The target was a MarR family transcriptional regulator from Bacteroidota.

Target sequence: MQNKKDIKMPVGTKALILSKHYYGVLSKSLEKIDLERYYSVLYFLNENNGCNQQCICNNLAIDKTAMVKVIDHLIKSDLVDRVINPDDRREHFIKLTKKGLKQTEEVVRSFMAIDAEIFSTISKEDQETFINVLDKLSFNLKALPSNDLFFNYKKTARKSRKNNSKALA

Starting minibinder sequence: ELKPPTEEEFEEFVDLADEVIEETGGKLAAAWGAVDKFVEEHQLDPVSMAQLFDLAYKLNFEYAAEQAAAEDEEEEQ

Backbone model:
Amino acid sequence: MQNKKDIKMPVGTKALILSKHYYGVLSKSLEKIDLERYYSVLYFLNENNGCNQQCICNNLAIDKTAMVKVIDHLIKSDLVDRVINPDDRREHFIKLTKKGLKQTEEVVRSFMAIDAEIFSTISKEDQETFINVLDKLSFNLKALPSNDLFFNYKKTARKSRKNNSKALA
Amino acid sequence: ELKPPTEEEFEEFVDLADEVIEETGGKLAAAWGAVDKFVEEHQLDPVSMAQLFDLAYKLNFEYAAEQAAAEDEEEEQ
């Protein structure tokens, strides 16, 4: 419902703006939770059984080297485990432990509360249709030629910017 | 008139994002807030905004991975 103006935007721009507002609300919800750095991995695992490490990397669009470090840390912290896939014994799934599940509860509740609030004036039928349409749009987009978002960015080969940043703090 | 960032503006953003990520201990929303400000101040187009959000996300995750590795090394000592 536009009150001030009837502004038209491409579908991708609308989705980006929606996402920005959604995660702004989420960030406020999670402001002081210690798990913020790892919450995307923990939440993904809470919602998705049967994913190995490569599957997690693909779905979160994260570099494998970085994900290995985070997963190894979460294992050492007893928040996740590698478990054998019962349908293929050579494959290991990454799963939350009981401790890990408990530490994701507040993140899960925050997502649920936000979704409940934003859909409170929307019928379940419309909500289901919206999700189905989003999935179809995502599928159609994956079939189109596209460029990398990170073209032309280079990091210098002989530096460590992190050391300089810490020295200035 | 909305425009893409210059190469200098892109490098300026990377430095800003790294600082915000470090100062907040890896809070993605803060890094994304920096994107909003930067896009508005430099009048950048929506494609550029999407690129900067993705970059901030990846920089933030790299920071988290480094913190995880450093914490593990400290515990082993």

All structures and binding effects described here were computed rather than measured.

## Trial 1: position 72

The mutation p.Asp72Tyr, late in binder helix 3, decreased predicted affinity and was discarded. The aspartate had hydrogen-bonded to target His73 and lain against target Lys76. The variant could not be placed reliably, but a small acid plausibly suited this basic patch better than an aromatic ring.

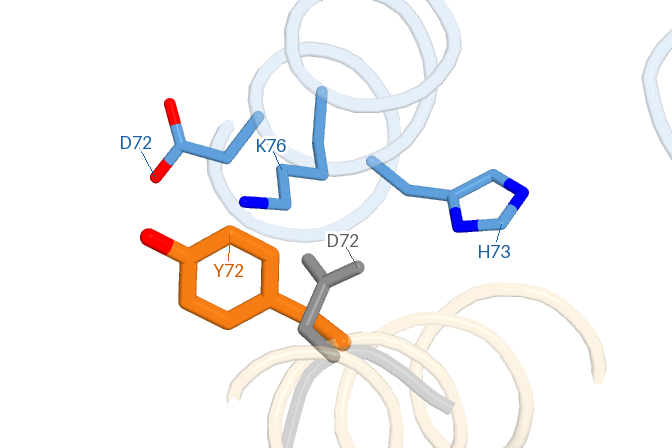
Binder p.Asp72Tyr, with the old side chain gray and the new one orange, beside target Asp72, His73 and Lys76 in blue. Dashes in these pictures mark polar contacts in a single prediction; the description keeps to bonds found in a majority of the models.

## Trial 2: positions 57, 64 and 68

With p.Tyr57Thr/p.Ala64Ile/p.Ala68Thr, the design came out far behind in the prediction. In the parent, these helix 3 residues touched target Ile62, Arg37, and Tyr38 with His73, respectively. No dependable binding arrangement emerged. Branched side chains may have crowded the alanine sites, although the mutations were not tested separately.

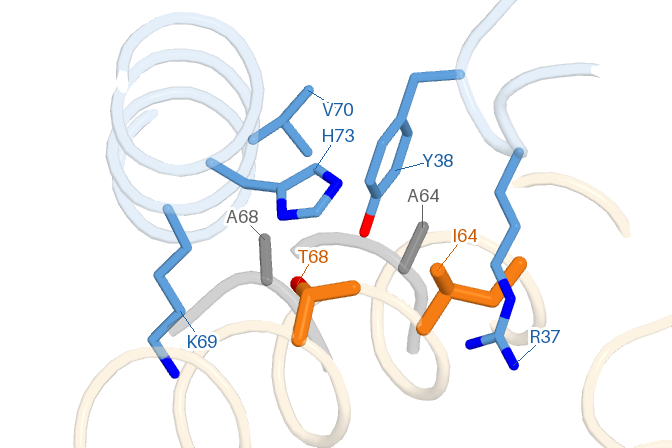
Binder p.Ala64Ile/p.Ala68Thr near target Arg37, Tyr38 and His73.

## Trial 3: positions 55, 57 and 59

The helix 3 combination p.Leu55Ala/p.Tyr57Arg/p.Leu59Met strengthened the modelled interaction and became the parent. Whereas Tyr57 had rested against target Ile62, Arg57 hydrogen-bonded to the backbone of target Leu60 and Ala61, a role suited to its long reach and donor groups. Met59 met target Tyr153, where leucine had made no lasting contact, while position 55 had no steady partner before or after.

The binder also shifted, bringing its Phe10 against target Phe151 and separating its Asp54 from target Phe150. No single mutation could be credited.

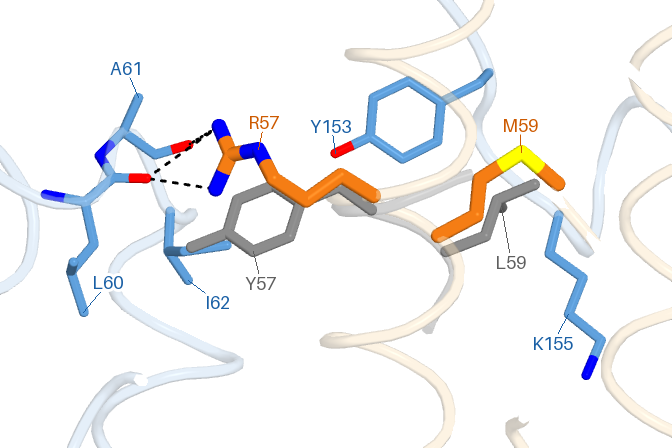
Binder p.Tyr57Arg/p.Leu59Met with target Leu60, Ala61, Ile62 and Tyr153.

## Trial 4: position 53

The calculation strongly disfavored p.Phe53Pro. The parent's phenylalanine lay against target Leu16 and Lys20, whereas the variant had no trustworthy placement. Proline removed a broad nonpolar surface and, lacking a backbone amide hydrogen, probably also disturbed helix 3.

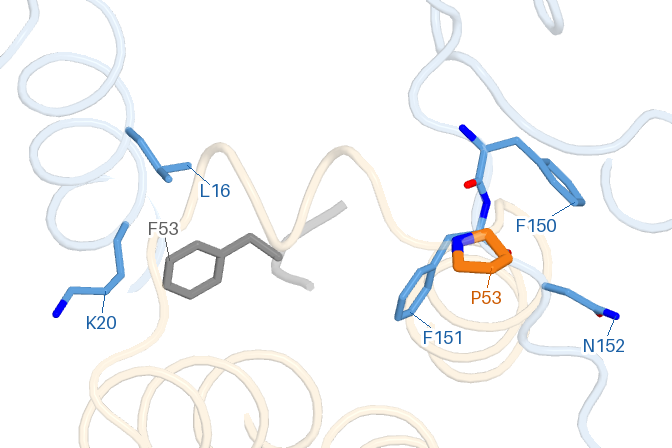
Binder p.Phe53Pro, laid onto the parent's pose, near target Leu16 and Lys20.

## Trial 5: position 58

Predicted affinity decreased with p.Lys58Pro, also in helix 3. Proline preserved the lysine's contact with target Tyr153 but lost that with Ala61. Binder Asp18 gained a salt bridge to target Arg158, and binder Leu28 reached target Tyr23 and Leu26, yet these gains apparently did not offset the lost contact and likely helical strain.

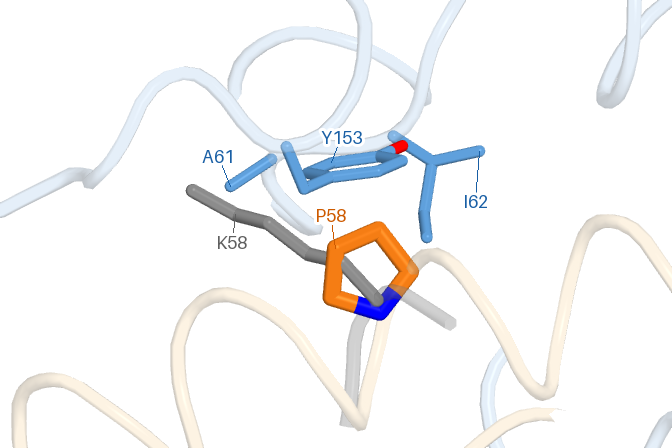
Binder p.Lys58Pro beside target Ala61, Ile62 and Tyr153.

## Trial 6: position 10

In helix 1, p.Phe10Arg was expected to enhance affinity and was carried forward. Like phenylalanine, arginine lay against target Phe151, possibly adding a cation–π attraction. Target Lys155 gained a contact with binder Val14 and salt bridges with binder Asp15 and Asp18, while binder Lys27 lost its packing against target Glu36. The benefit may therefore have been partly indirect.

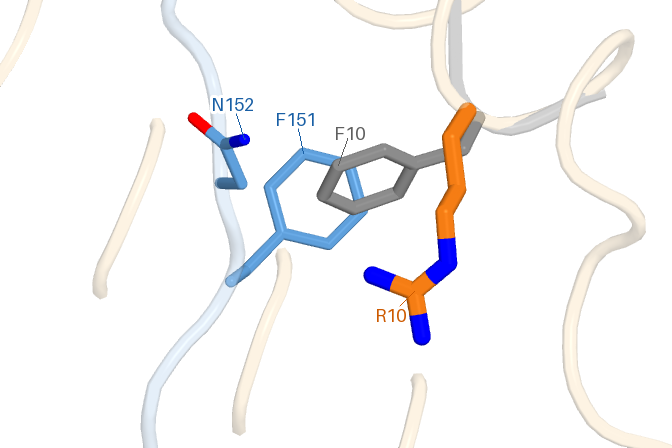
Binder p.Phe10Arg with target Phe151 and Asn152.

## Trial 7: positions 5, 18 and 24

The variant p.Pro5Met/p.Asp18Glu/p.Thr24Ser came out ahead in the prediction and replaced the parent. Neither loop position 5 nor helix 1 position 24 engaged the target steadily, before or after, and Glu18 only grazed target Lys155, where aspartate had formed a salt bridge. These local contacts did not explain the gain.

Elsewhere, binder Leu28 acquired a backbone hydrogen bond to target Glu36, and binder Met49 and Ala50 met target Lys20 and Leu16, respectively. Binder Phe13, Asp36 and Gln51 lost packing contacts.

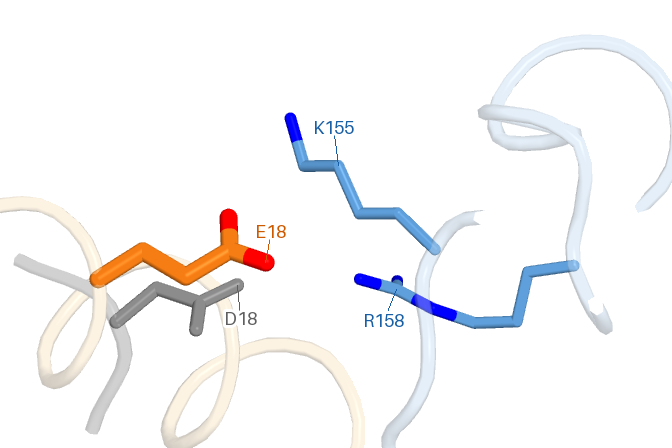
Binder p.Asp18Glu near target Lys155 and Arg158.

## Trial 8: positions 14, 52 and 53

The modelled interaction became much weaker with p.Val14Trp/p.Leu52Arg/p.Phe53Gln. Val14 in helix 1 had contacted target Tyr153, while Leu52 and Phe53 in helix 3 had met target Phe151 and Lys20. The complex could not be modelled with confidence. Added bulk at position 14, or polar groups replacing nonpolar packing, could have been responsible.

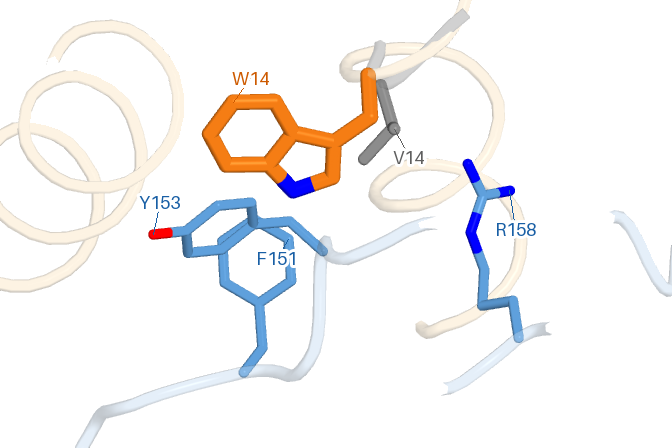
Binder p.Val14Trp, superimposed on the parent's pose, with target Phe151, Tyr153 and Arg158.

## Trial 9: positions 27, 61 and 62

Introducing p.Lys27Asn/p.Phe61Gln/p.Glu62Leu sharply decreased predicted affinity. In the parent, loop residue Lys27 and helix 3 residue Glu62 formed salt bridges with target Glu36 and Lys154, respectively. Binder Phe61 sat among target Val41, Ile62, Ala66, Met67 and Val70. The variant's placement was uncertain, but it removed both charges and offered this hydrophobic pocket a polar amide, any of which might have been costly.

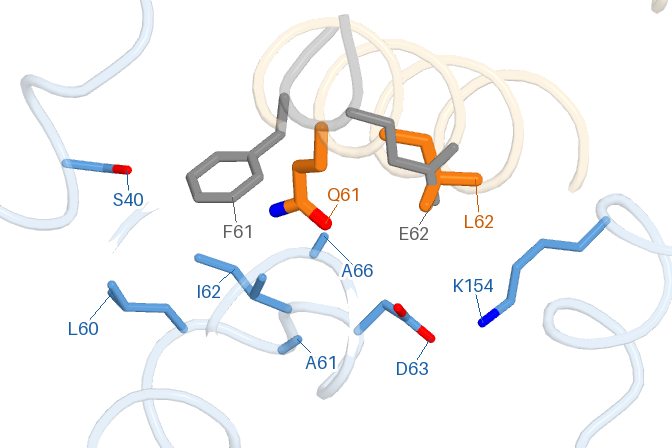
Binder p.Phe61Gln/p.Glu62Leu near target Ile62, Ala66 and Lys154.

## Trial 10: positions 18, 66 and 72

The set p.Glu18Leu/p.Glu66Arg/p.Asp72Met was heavily disfavored by the calculation. Position 18 lost its marginal contact with target Lys155, and position 66 in helix 3 lost its salt bridge to target Lys69. Met72 lay against target Asp72, His73 and Lys76 without the aspartate's hydrogen bonds. Despite new packing elsewhere, removing acids from opposite basic target residues appeared to be a poor exchange.

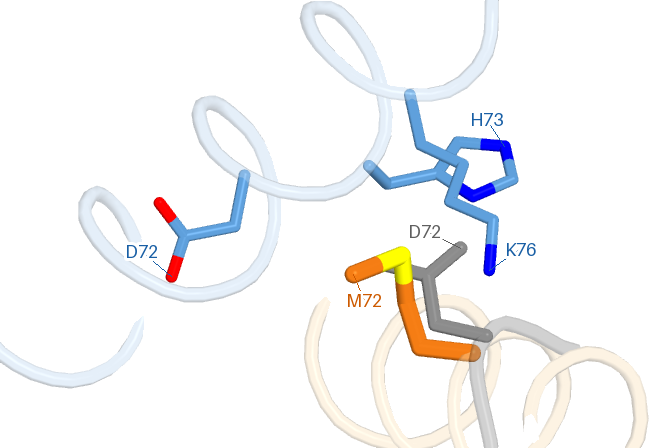
Binder p.Asp72Met beside target Asp72, His73 and Lys76.

## Trial 11: positions 28, 59 and 61

The combination p.Leu28Ile/p.Met59Glu/p.Phe61Val was expected to reduce affinity greatly. Leu28 in helix 2 had touched target Ser27 and Tyr39, Met59 had met target Tyr153, and Phe61 had occupied the hydrophobic pocket. No reliable complex was obtained. Valine may have underfilled the pocket, though the charge at 59 or altered branching at 28 could also have contributed.

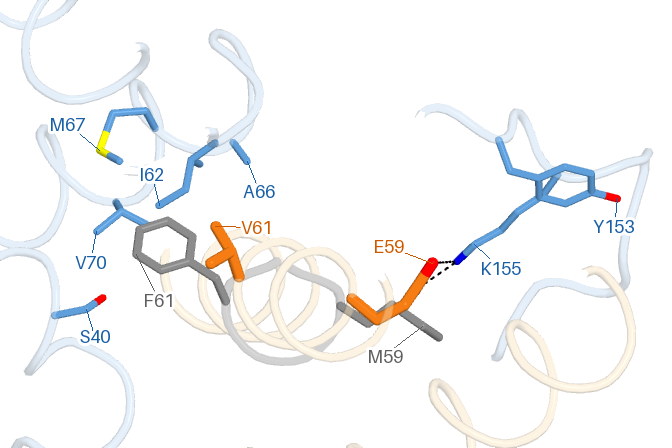
Binder p.Met59Glu/p.Phe61Val with target Ile62, Met67, Val70 and Tyr153.

## Trial 12: positions 59, 61 and 65

A design carrying p.Met59Leu/p.Phe61Asn/p.Ala65Trp fell far behind the parent in the prediction. Its binding geometry remained unresolved. Besides altering the methionine beside target Tyr153, it replaced the pocket phenylalanine with a small polar residue. Tryptophan may also have been too large where Ala65 had fitted against target Ala66 and Lys69.

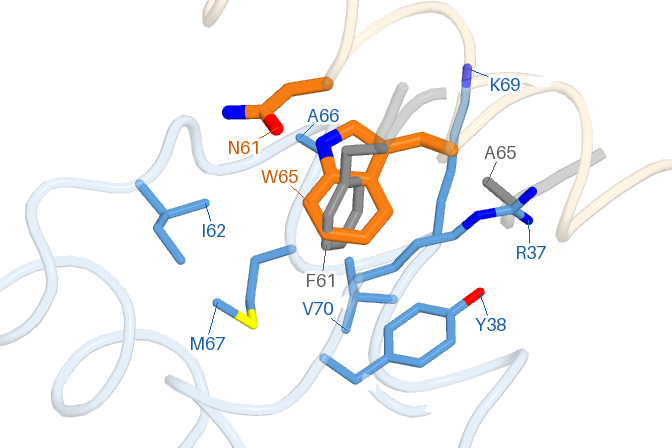
Binder p.Phe61Asn/p.Ala65Trp near target Ile62, Ala66, Lys69 and Val70.

## Trial 13: positions 25, 66 and 67

Predicted affinity dropped steeply with p.Gly25Trp/p.Glu66Tyr/p.Gln67Arg. Target Arg37 had shared a backbone hydrogen bond with binder loop residue Gly25 and touched binder Gln67, while binder Glu66 had paired with target Lys69. Without a credible model of the complex, explanations remained tentative: a distorted loop, a lost salt bridge or repulsion between arginines.

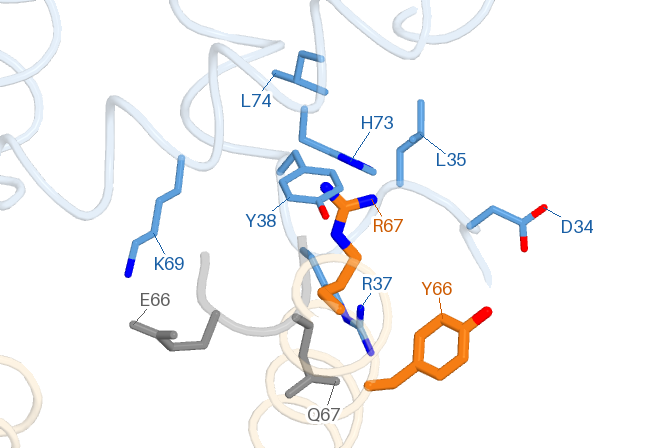
Binder p.Glu66Tyr/p.Gln67Arg, overlaid on the parent's pose, with target Arg37, Tyr38 and Lys69.

## Trial 14: position 61

On its own, p.Phe61Trp made the modelled interaction much weaker. Tryptophan retained contact with target Val41, Ile62 and Val70 but lost Ala66 and Met67. Binder Leu28 also parted from target Ser27, Glu36 and Tyr39, although binder Lys27, Asp36 and Gln51 gained packing. The larger ring probably fitted the pocket poorly, suggesting that shape mattered as well as hydrophobicity.

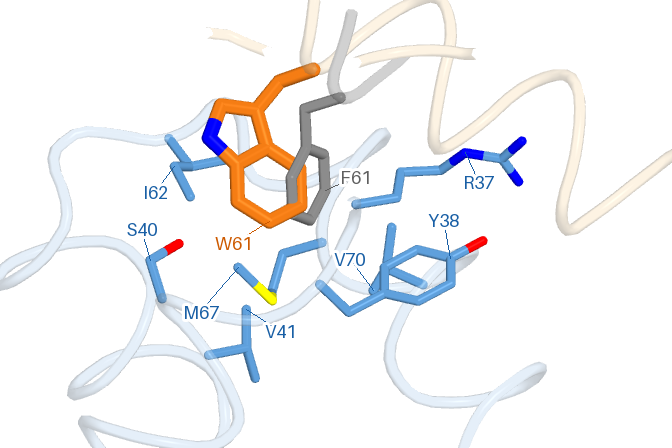
Binder p.Phe61Trp among target Val41, Ile62, Met67 and Val70.

## Trial 15: positions 18, 51 and 72

The calculation disfavored p.Glu18Thr/p.Gln51Lys/p.Asp72Lys by a wide margin. Thr18, like glutamate, only brushed target Lys155. In helix 3, Lys51 touched target Leu149 and Phe151 but lacked glutamine's hydrogen bond to the Leu149 backbone. Lys72 lost the contacts with target His73 and Lys76, perhaps through charge repulsion, and scarcely reached target Asp72. Binder Lys27 and Leu28 also lost their polar links to target Glu36.

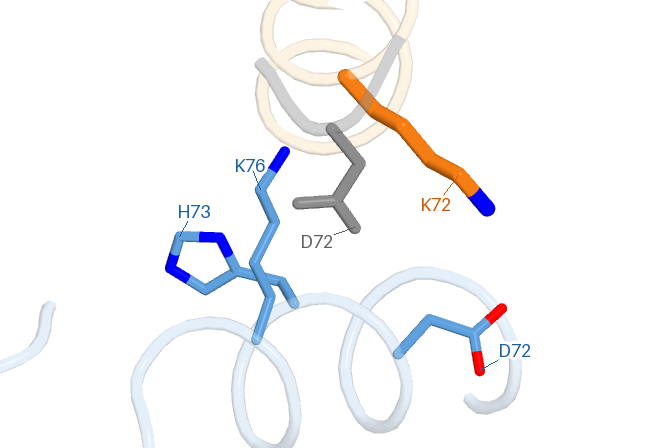
Binder p.Asp72Lys with target Asp72, His73 and Lys76.

## The resulting design and the target's preferences

The best design arose in trial 7 and came out far ahead of the start in the prediction. It carried p.Pro5Met/p.Phe10Arg/p.Asp18Glu/p.Thr24Ser/p.Leu55Ala/p.Tyr57Arg/p.Leu59Met.

Final sequence: ELKPMTEEEREEFVDLAEEVIEESGGKLAAAWGAVDKFVEEHQLDPVSMAQLFDAARKMNFEYAAEQAAAEDEEEEQ

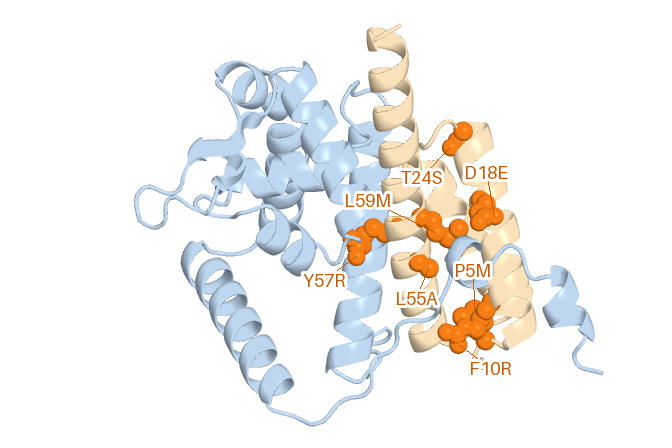
The final complex, with the target pale blue, the binder pale orange and side chains differing from the start as orange spheres.

The predictions favored an interface carried mainly by binder helix 3, with Phe61 in the pocket formed by target Val41, Ile62, Ala66, Met67 and Val70. Around it, the preferred binder kept small alanines at 64, 65 and 68, Phe53 against target Lys20, Glu66 opposite target Lys69, and Asp72 at target His73 and Lys76. Binder Arg10 was favored beside target Phe151. Binder Arg57, which reached the target backbone, was favored jointly with Ala55 and Met59, which ended up against target Tyr153.

The calculations argued against proline within helix 3, tryptophan at binder position 61 and tyrosine at 72. Less directly, combined mutations argued against smaller or polar residues at 61, bulk at the alanine sites, and removing acids that faced the target's basic residues.